# Reading an antibody interface with a cupin protein

The target is a cupin type-2 domain-containing protein from a marine metagenome: MTEPKDLPYTIRGRELIARTDGLKVQILTLAAGEEIPWHSHTIIDDDFFCMEGPMIIETRRPGGAQQLKPGQTFKVPSGQPHRVTGVVGGSCRFLLVQGIGEHDWVPE

The starting antibody Fv is: VH: EVKLVESGGGLVQPGGSLKLSCATSGFDFQFYYMYWVRQNSEKRLEWVAFIYDSGSSIFYADIVKGRFTISRDNAKNTLYLQMSRLKSEDTAMYYCTRRELAPVKDTFHTIILADWGQGTLVTVSA VL: DIQMTQTTSSLSASLGDRVTISCRASQDIKNYVNWYQQKPDGTVKLLIFYASKLQSGVPSRFSGSGSGTDYSLTISNLEQEDIATYFCQQPYDDLFTFGGGTKLEIL

The site centers on target residues 56 to 68, where a loop carrying Arg60, Pro62 and Gly63 joins the strand bearing Glu58 to the strand running from Gly64 to Leu68. Target Trp38, Gln72, Arg83, Val88 and Gly89 complete the surface.

Numbering is sequential along each chain, and antibody residues are marked heavy-chain or light-chain. Each step tests a substitution against the parent sequence, the best design so far. All structures and binding effects here come from computation rather than measurement.

## Step 1: Heavy-chain Arg99Lys

Q: Heavy-chain Arg99, in CDR-H3, forms a salt bridge with target Glu58. What happens with lysine in its place?

A: The variant ranks far worse, and the complex cannot be modelled with confidence. Lysine keeps the charge, so arginine's longer reach and branched hydrogen-bonding tip probably matter.

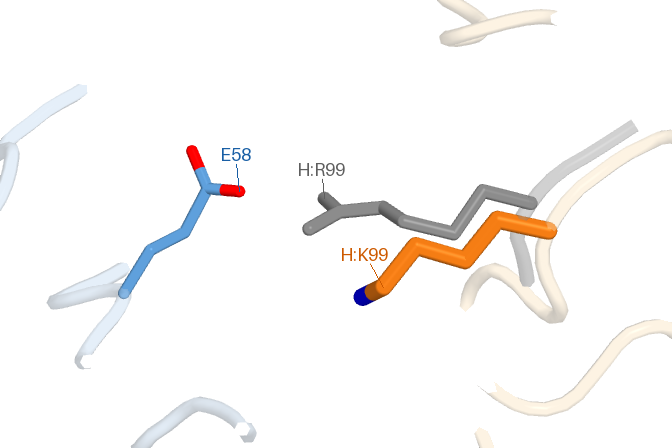
Heavy-chain Arg99Lys is overlaid on the parent's pose near Glu58, with the old side chain gray, the new one orange and target residues blue. Throughout, dashed lines are the polar contacts of just the one model drawn; a bond that most other predictions lack is treated as absent in the text.

## Step 2: Light-chain Tyr92Val

Q: Light-chain Tyr92, in CDR-L3, rests against target Pro62 and shares a backbone hydrogen bond with target Gly63. How does valine fare?

A: It is strongly disfavored by the calculation. No reliable binding geometry emerges. Valine has the same backbone groups but may be too short to cover the proline.

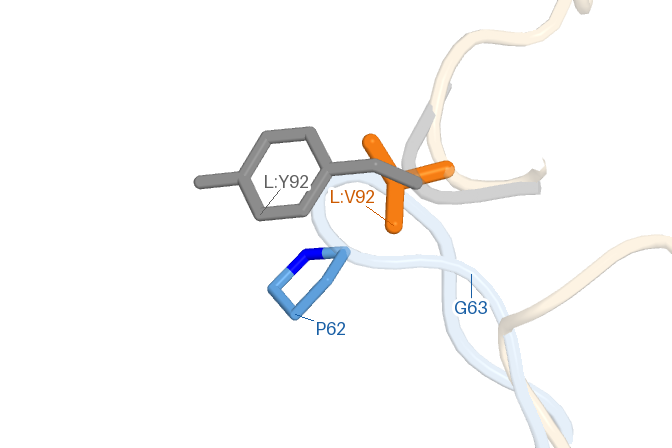
Light-chain Tyr92Val is overlaid on the parent's pose beside target Pro62 and Gly63.

## Step 3: Heavy-chain Phe108His

Q: Heavy-chain Phe108, in CDR-H3, lies against target Gln66 and hydrogen-bonds to it through its backbone. What does histidine do here?

A: The substitution is predicted to be harmless, but is not kept. Histidine only grazes target Ala65 and Gln66, suggesting that the phenyl ring contributes little.

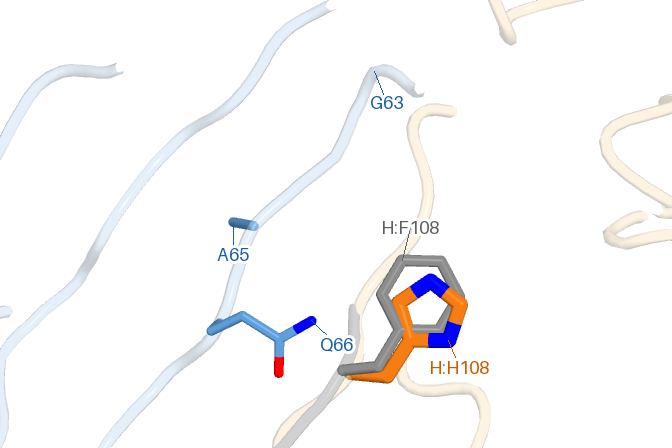
Heavy-chain Phe108His appears with target Gly63, Ala65 and Gln66.

## Step 4: Heavy-chain Tyr33Glu

Q: Heavy-chain Tyr33, in CDR-H1, hydrogen-bonds to target Trp38, Glu58 and Arg83, and also leans on that arginine. What follows a change to glutamate?

A: The antibody is predicted to bind much more weakly, and its placement becomes uncertain. Glutamate probably breaks this network while bringing negative charge toward target Glu58.

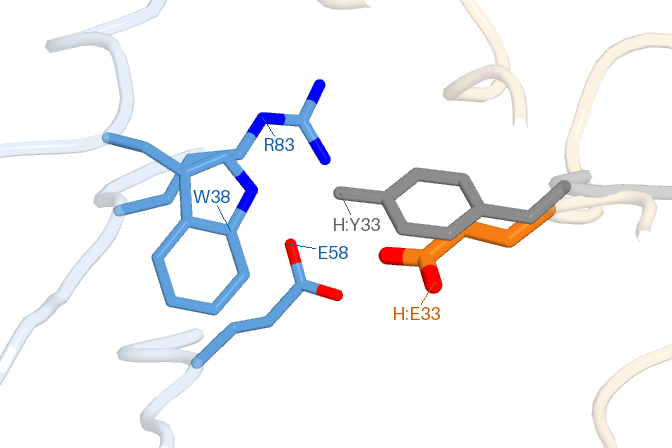
Heavy-chain Tyr33Glu is shown with target Trp38, Glu58 and Arg83.

## Step 5: Heavy-chain Phe108Asn

Q: What if heavy-chain Phe108, with its packing and backbone bond to target Gln66, becomes a small, polar asparagine?

A: The design ranks about the same, and the parent sequence stays. Asparagine keeps both contacts and adds a side-chain hydrogen bond to target Gln66, while light-chain Asp94 gains a salt bridge with target Arg61. These additions bring no clear benefit, and the ring again looks dispensable.

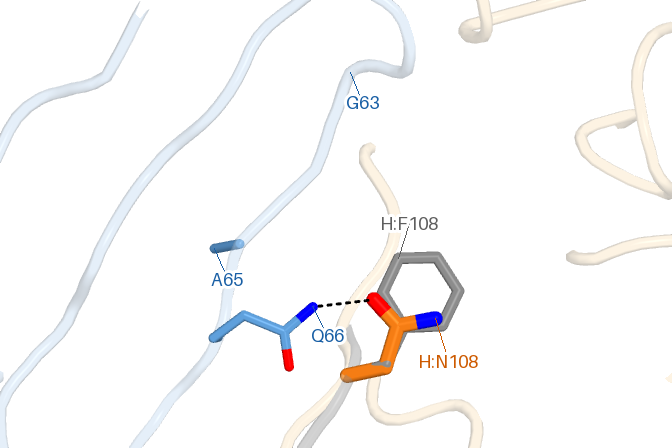
Heavy-chain Phe108Asn appears with target Gly63, Ala65 and Gln66.

## Step 6: Light-chain Tyr92Arg

Q: Light-chain Tyr92 meets the target loop at Pro62 and Gly63. How does a long, positive arginine compare?

A: It ranks far worse, with no dependable model of the complex. Length apparently cannot replace the ring, and the charge may be unwelcome near target Arg60 and Arg61.

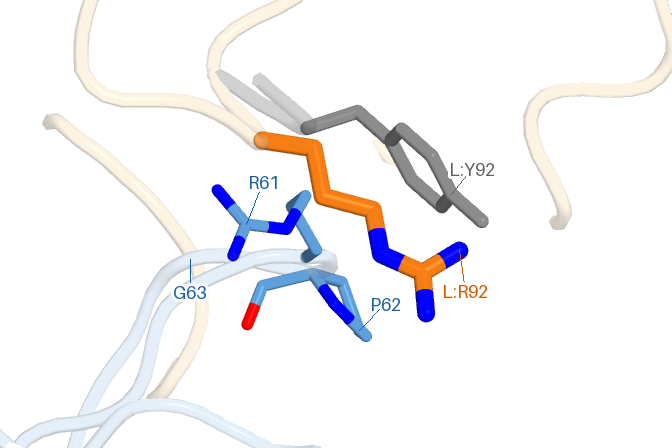
Light-chain Tyr92Arg is overlaid on the parent's pose beside target Arg61, Pro62 and Gly63.

## Step 7: Light-chain Tyr92Lys

Q: What happens when lysine replaces light-chain Tyr92 against target Pro62 and Gly63?

A: This is predicted to be very harmful, and the binding arrangement is unresolved. Since neutral valine also fares badly, the simplest shared explanation is the loss of aromatic packing against proline.

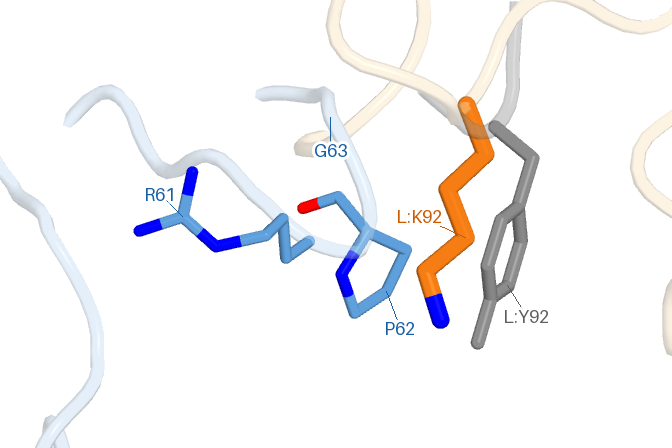
Light-chain Tyr92Lys is overlaid on the parent's pose beside target Arg61, Pro62 and Gly63.

## Step 8: Heavy-chain Thr107Asn

Q: Heavy-chain Thr107, in CDR-H3, hydrogen-bonds to target Gln66, pairs backbones with Gln67, and presses against Gln67 and Leu68. What is the effect of asparagine?

A: The modelled interaction is about as strong as before, and threonine stays. Asparagine makes only glancing contact with target Ala65, Gln66, Gln67 and Gln72. The contacts do not explain why so little changes.

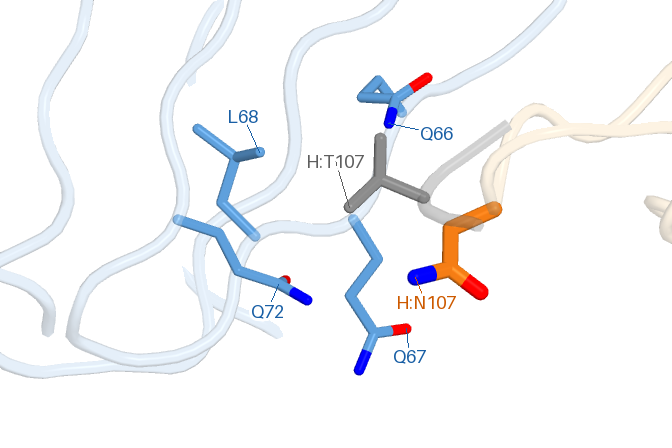
Heavy-chain Thr107Asn is shown with target Gln66, Gln67, Leu68 and Gln72.

## Step 9: Heavy-chain Tyr52Ser

Q: Heavy-chain Tyr52, in CDR-H2, sits against target Trp38 and hydrogen-bonds to it and to target Arg60. How does serine, another hydroxyl-bearing residue, fare?

A: The calculation strongly disfavors it and yields no trustworthy pose. Serine probably cannot reach the same partners, and it has no ring to lay against the tryptophan.

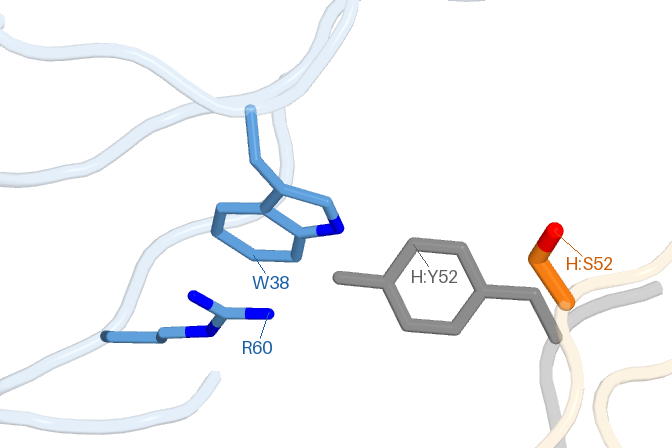
Heavy-chain Tyr52Ser appears with target Trp38 and Arg60.

## Step 10: Heavy-chain Leu101Phe

Q: Heavy-chain Leu101, in CDR-H3, touches target Ala65. What happens with phenylalanine?

A: The variant is predicted to bind much more tightly and becomes the parent sequence. The ring contacts target Glu58 and Gly64 as well as Ala65. Its broad face likely covers the neighboring strands more fully than leucine can.

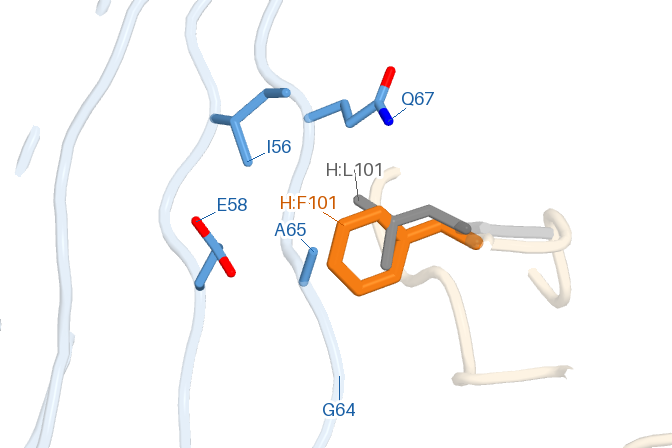
Heavy-chain Leu101Phe is shown with target Ile56, Glu58, Gly64, Ala65 and Gln67.

## Step 11: Heavy-chain His109Leu

Q: Heavy-chain His109, in CDR-H3, shares a backbone hydrogen bond with target Ala65 and rests on target Gln67. How does leucine compare?

A: It ranks better and is carried forward in the parent sequence. Leucine keeps both contacts and also packs against target Ala65, though heavy-chain Phe108 loses its packing against target Gln66. A nonpolar side chain may fit better beside alanine's methyl group.

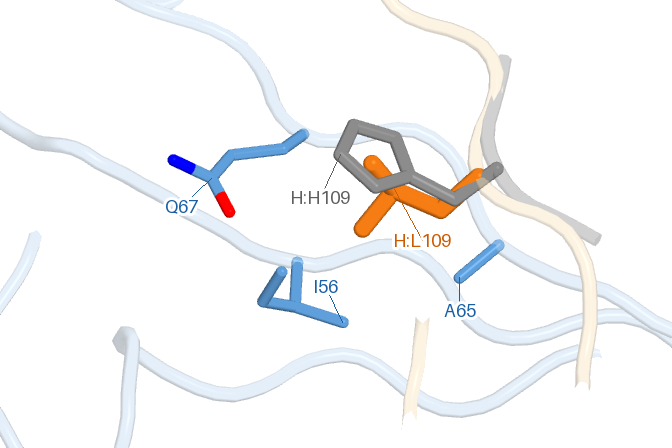
Heavy-chain His109Leu appears with target Ile56, Ala65 and Gln67.

## Step 12: Heavy-chain Tyr33Asp

Q: Heavy-chain Tyr33 still hydrogen-bonds to target Trp38, Glu58 and Arg83. What does aspartate do there?

A: The modelled interaction gets weaker, so tyrosine stays. Aspartate loses those bonds and sits near target Glu58, suggesting the repulsion proposed for glutamate. Gains elsewhere do not compensate: heavy-chain Tyr52 hydrogen-bonds to target Trp38, heavy-chain Phe59 meets target Arg60, and light-chain Asp94 forms a salt bridge with target Arg61.

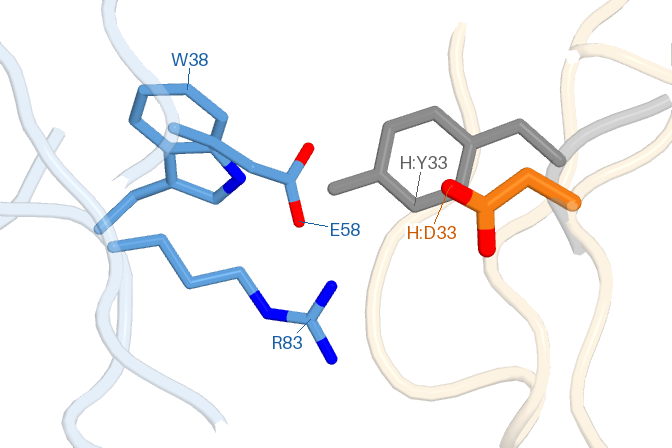
Heavy-chain Tyr33Asp is shown with target Trp38, Glu58 and Arg83.

## Step 13: Heavy-chain Phe101Arg

Q: In the current parent sequence, heavy-chain Phe101 lies against target Glu58 and Ala65. What happens with arginine?

A: The design ranks far worse and cannot be placed reliably on the target. Despite the nearby negative charge, this position seems to need a flat, nonpolar surface, and phenylalanine stays.

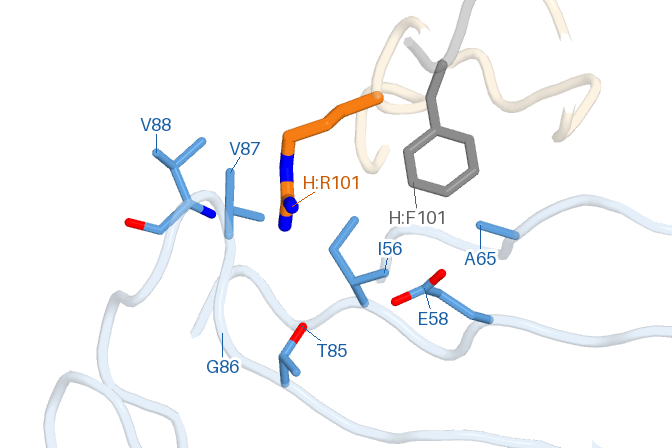
Heavy-chain Phe101Arg is overlaid on the parent's pose near target Ile56, Glu58, Ala65 and Thr85 to Val88.

## Step 14: Light-chain Asp94Arg

Q: Light-chain Asp94, in CDR-L3, lies against target Arg60 and forms a salt bridge with it. How does arginine fare?

A: It is predicted to be very harmful and is not kept. The new arginine still touches target Arg60, probably turning attraction into repulsion. Elsewhere, heavy-chain Phe31 loses its packing against target Gly89, as does heavy-chain Thr107 against target Gln67 and Leu68. Heavy-chain Tyr52 gains a hydrogen bond to target Trp38, and heavy-chain Phe108 reaches target Pro62 and Gly64.

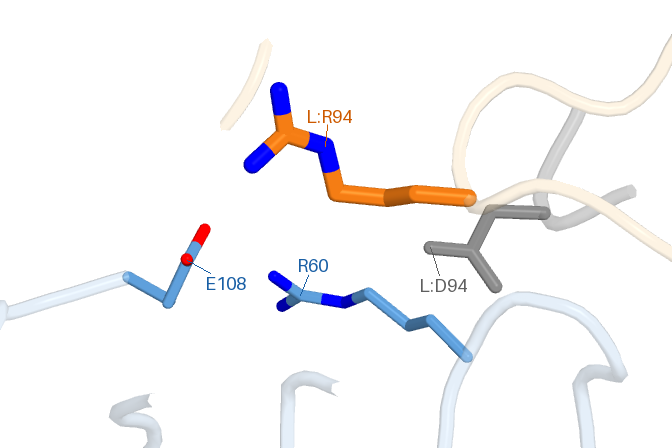
Light-chain Asp94Arg appears with target Arg60 and Glu108.

## What this target wants from a binder

The best design carries heavy-chain Leu101Phe and His109Leu, ranks far better than the start and has a confidently predicted interface: VH: EVKLVESGGGLVQPGGSLKLSCATSGFDFQFYYMYWVRQNSEKRLEWVAFIYDSGSSIFYADIVKGRFTISRDNAKNTLYLQMSRLKSEDTAMYYCTRREFAPVKDTFLTIILADWGQGTLVTVSA VL: DIQMTQTTSSLSASLGDRVTISCRASQDIKNYVNWYQQKPDGTVKLLIFYASKLQSGVPSRFSGSGSGTDYSLTISNLEQEDIATYFCQQPYDDLFTFGGGTKLEIL

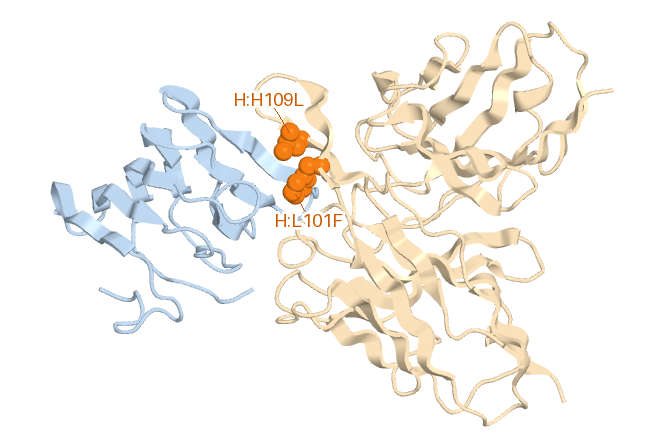
The final complex shows the target in pale blue, the antibody in pale orange and the changed side chains as orange spheres.

The predictions favor nonpolar packing around target Ala65, with phenylalanine at heavy-chain 101 and leucine at heavy-chain 109. They also favor keeping three tyrosines: heavy-chain Tyr33 for hydrogen bonds to target Trp38, Glu58 and Arg83, heavy-chain Tyr52 beside target Trp38 and Arg60, and light-chain Tyr92 against target Pro62. The preferred charge pairs are heavy-chain Arg99 with target Glu58, where even lysine falls far short, and light-chain Asp94 with target Arg60.

Heavy-chain positions 107 and 108 tolerate the polar replacements tried, without predicted gain. The calculation disfavors acids at heavy-chain 33, arginine at heavy-chain 101 or light-chain 94, and each tested removal of the ring at heavy-chain 52 or light-chain 92.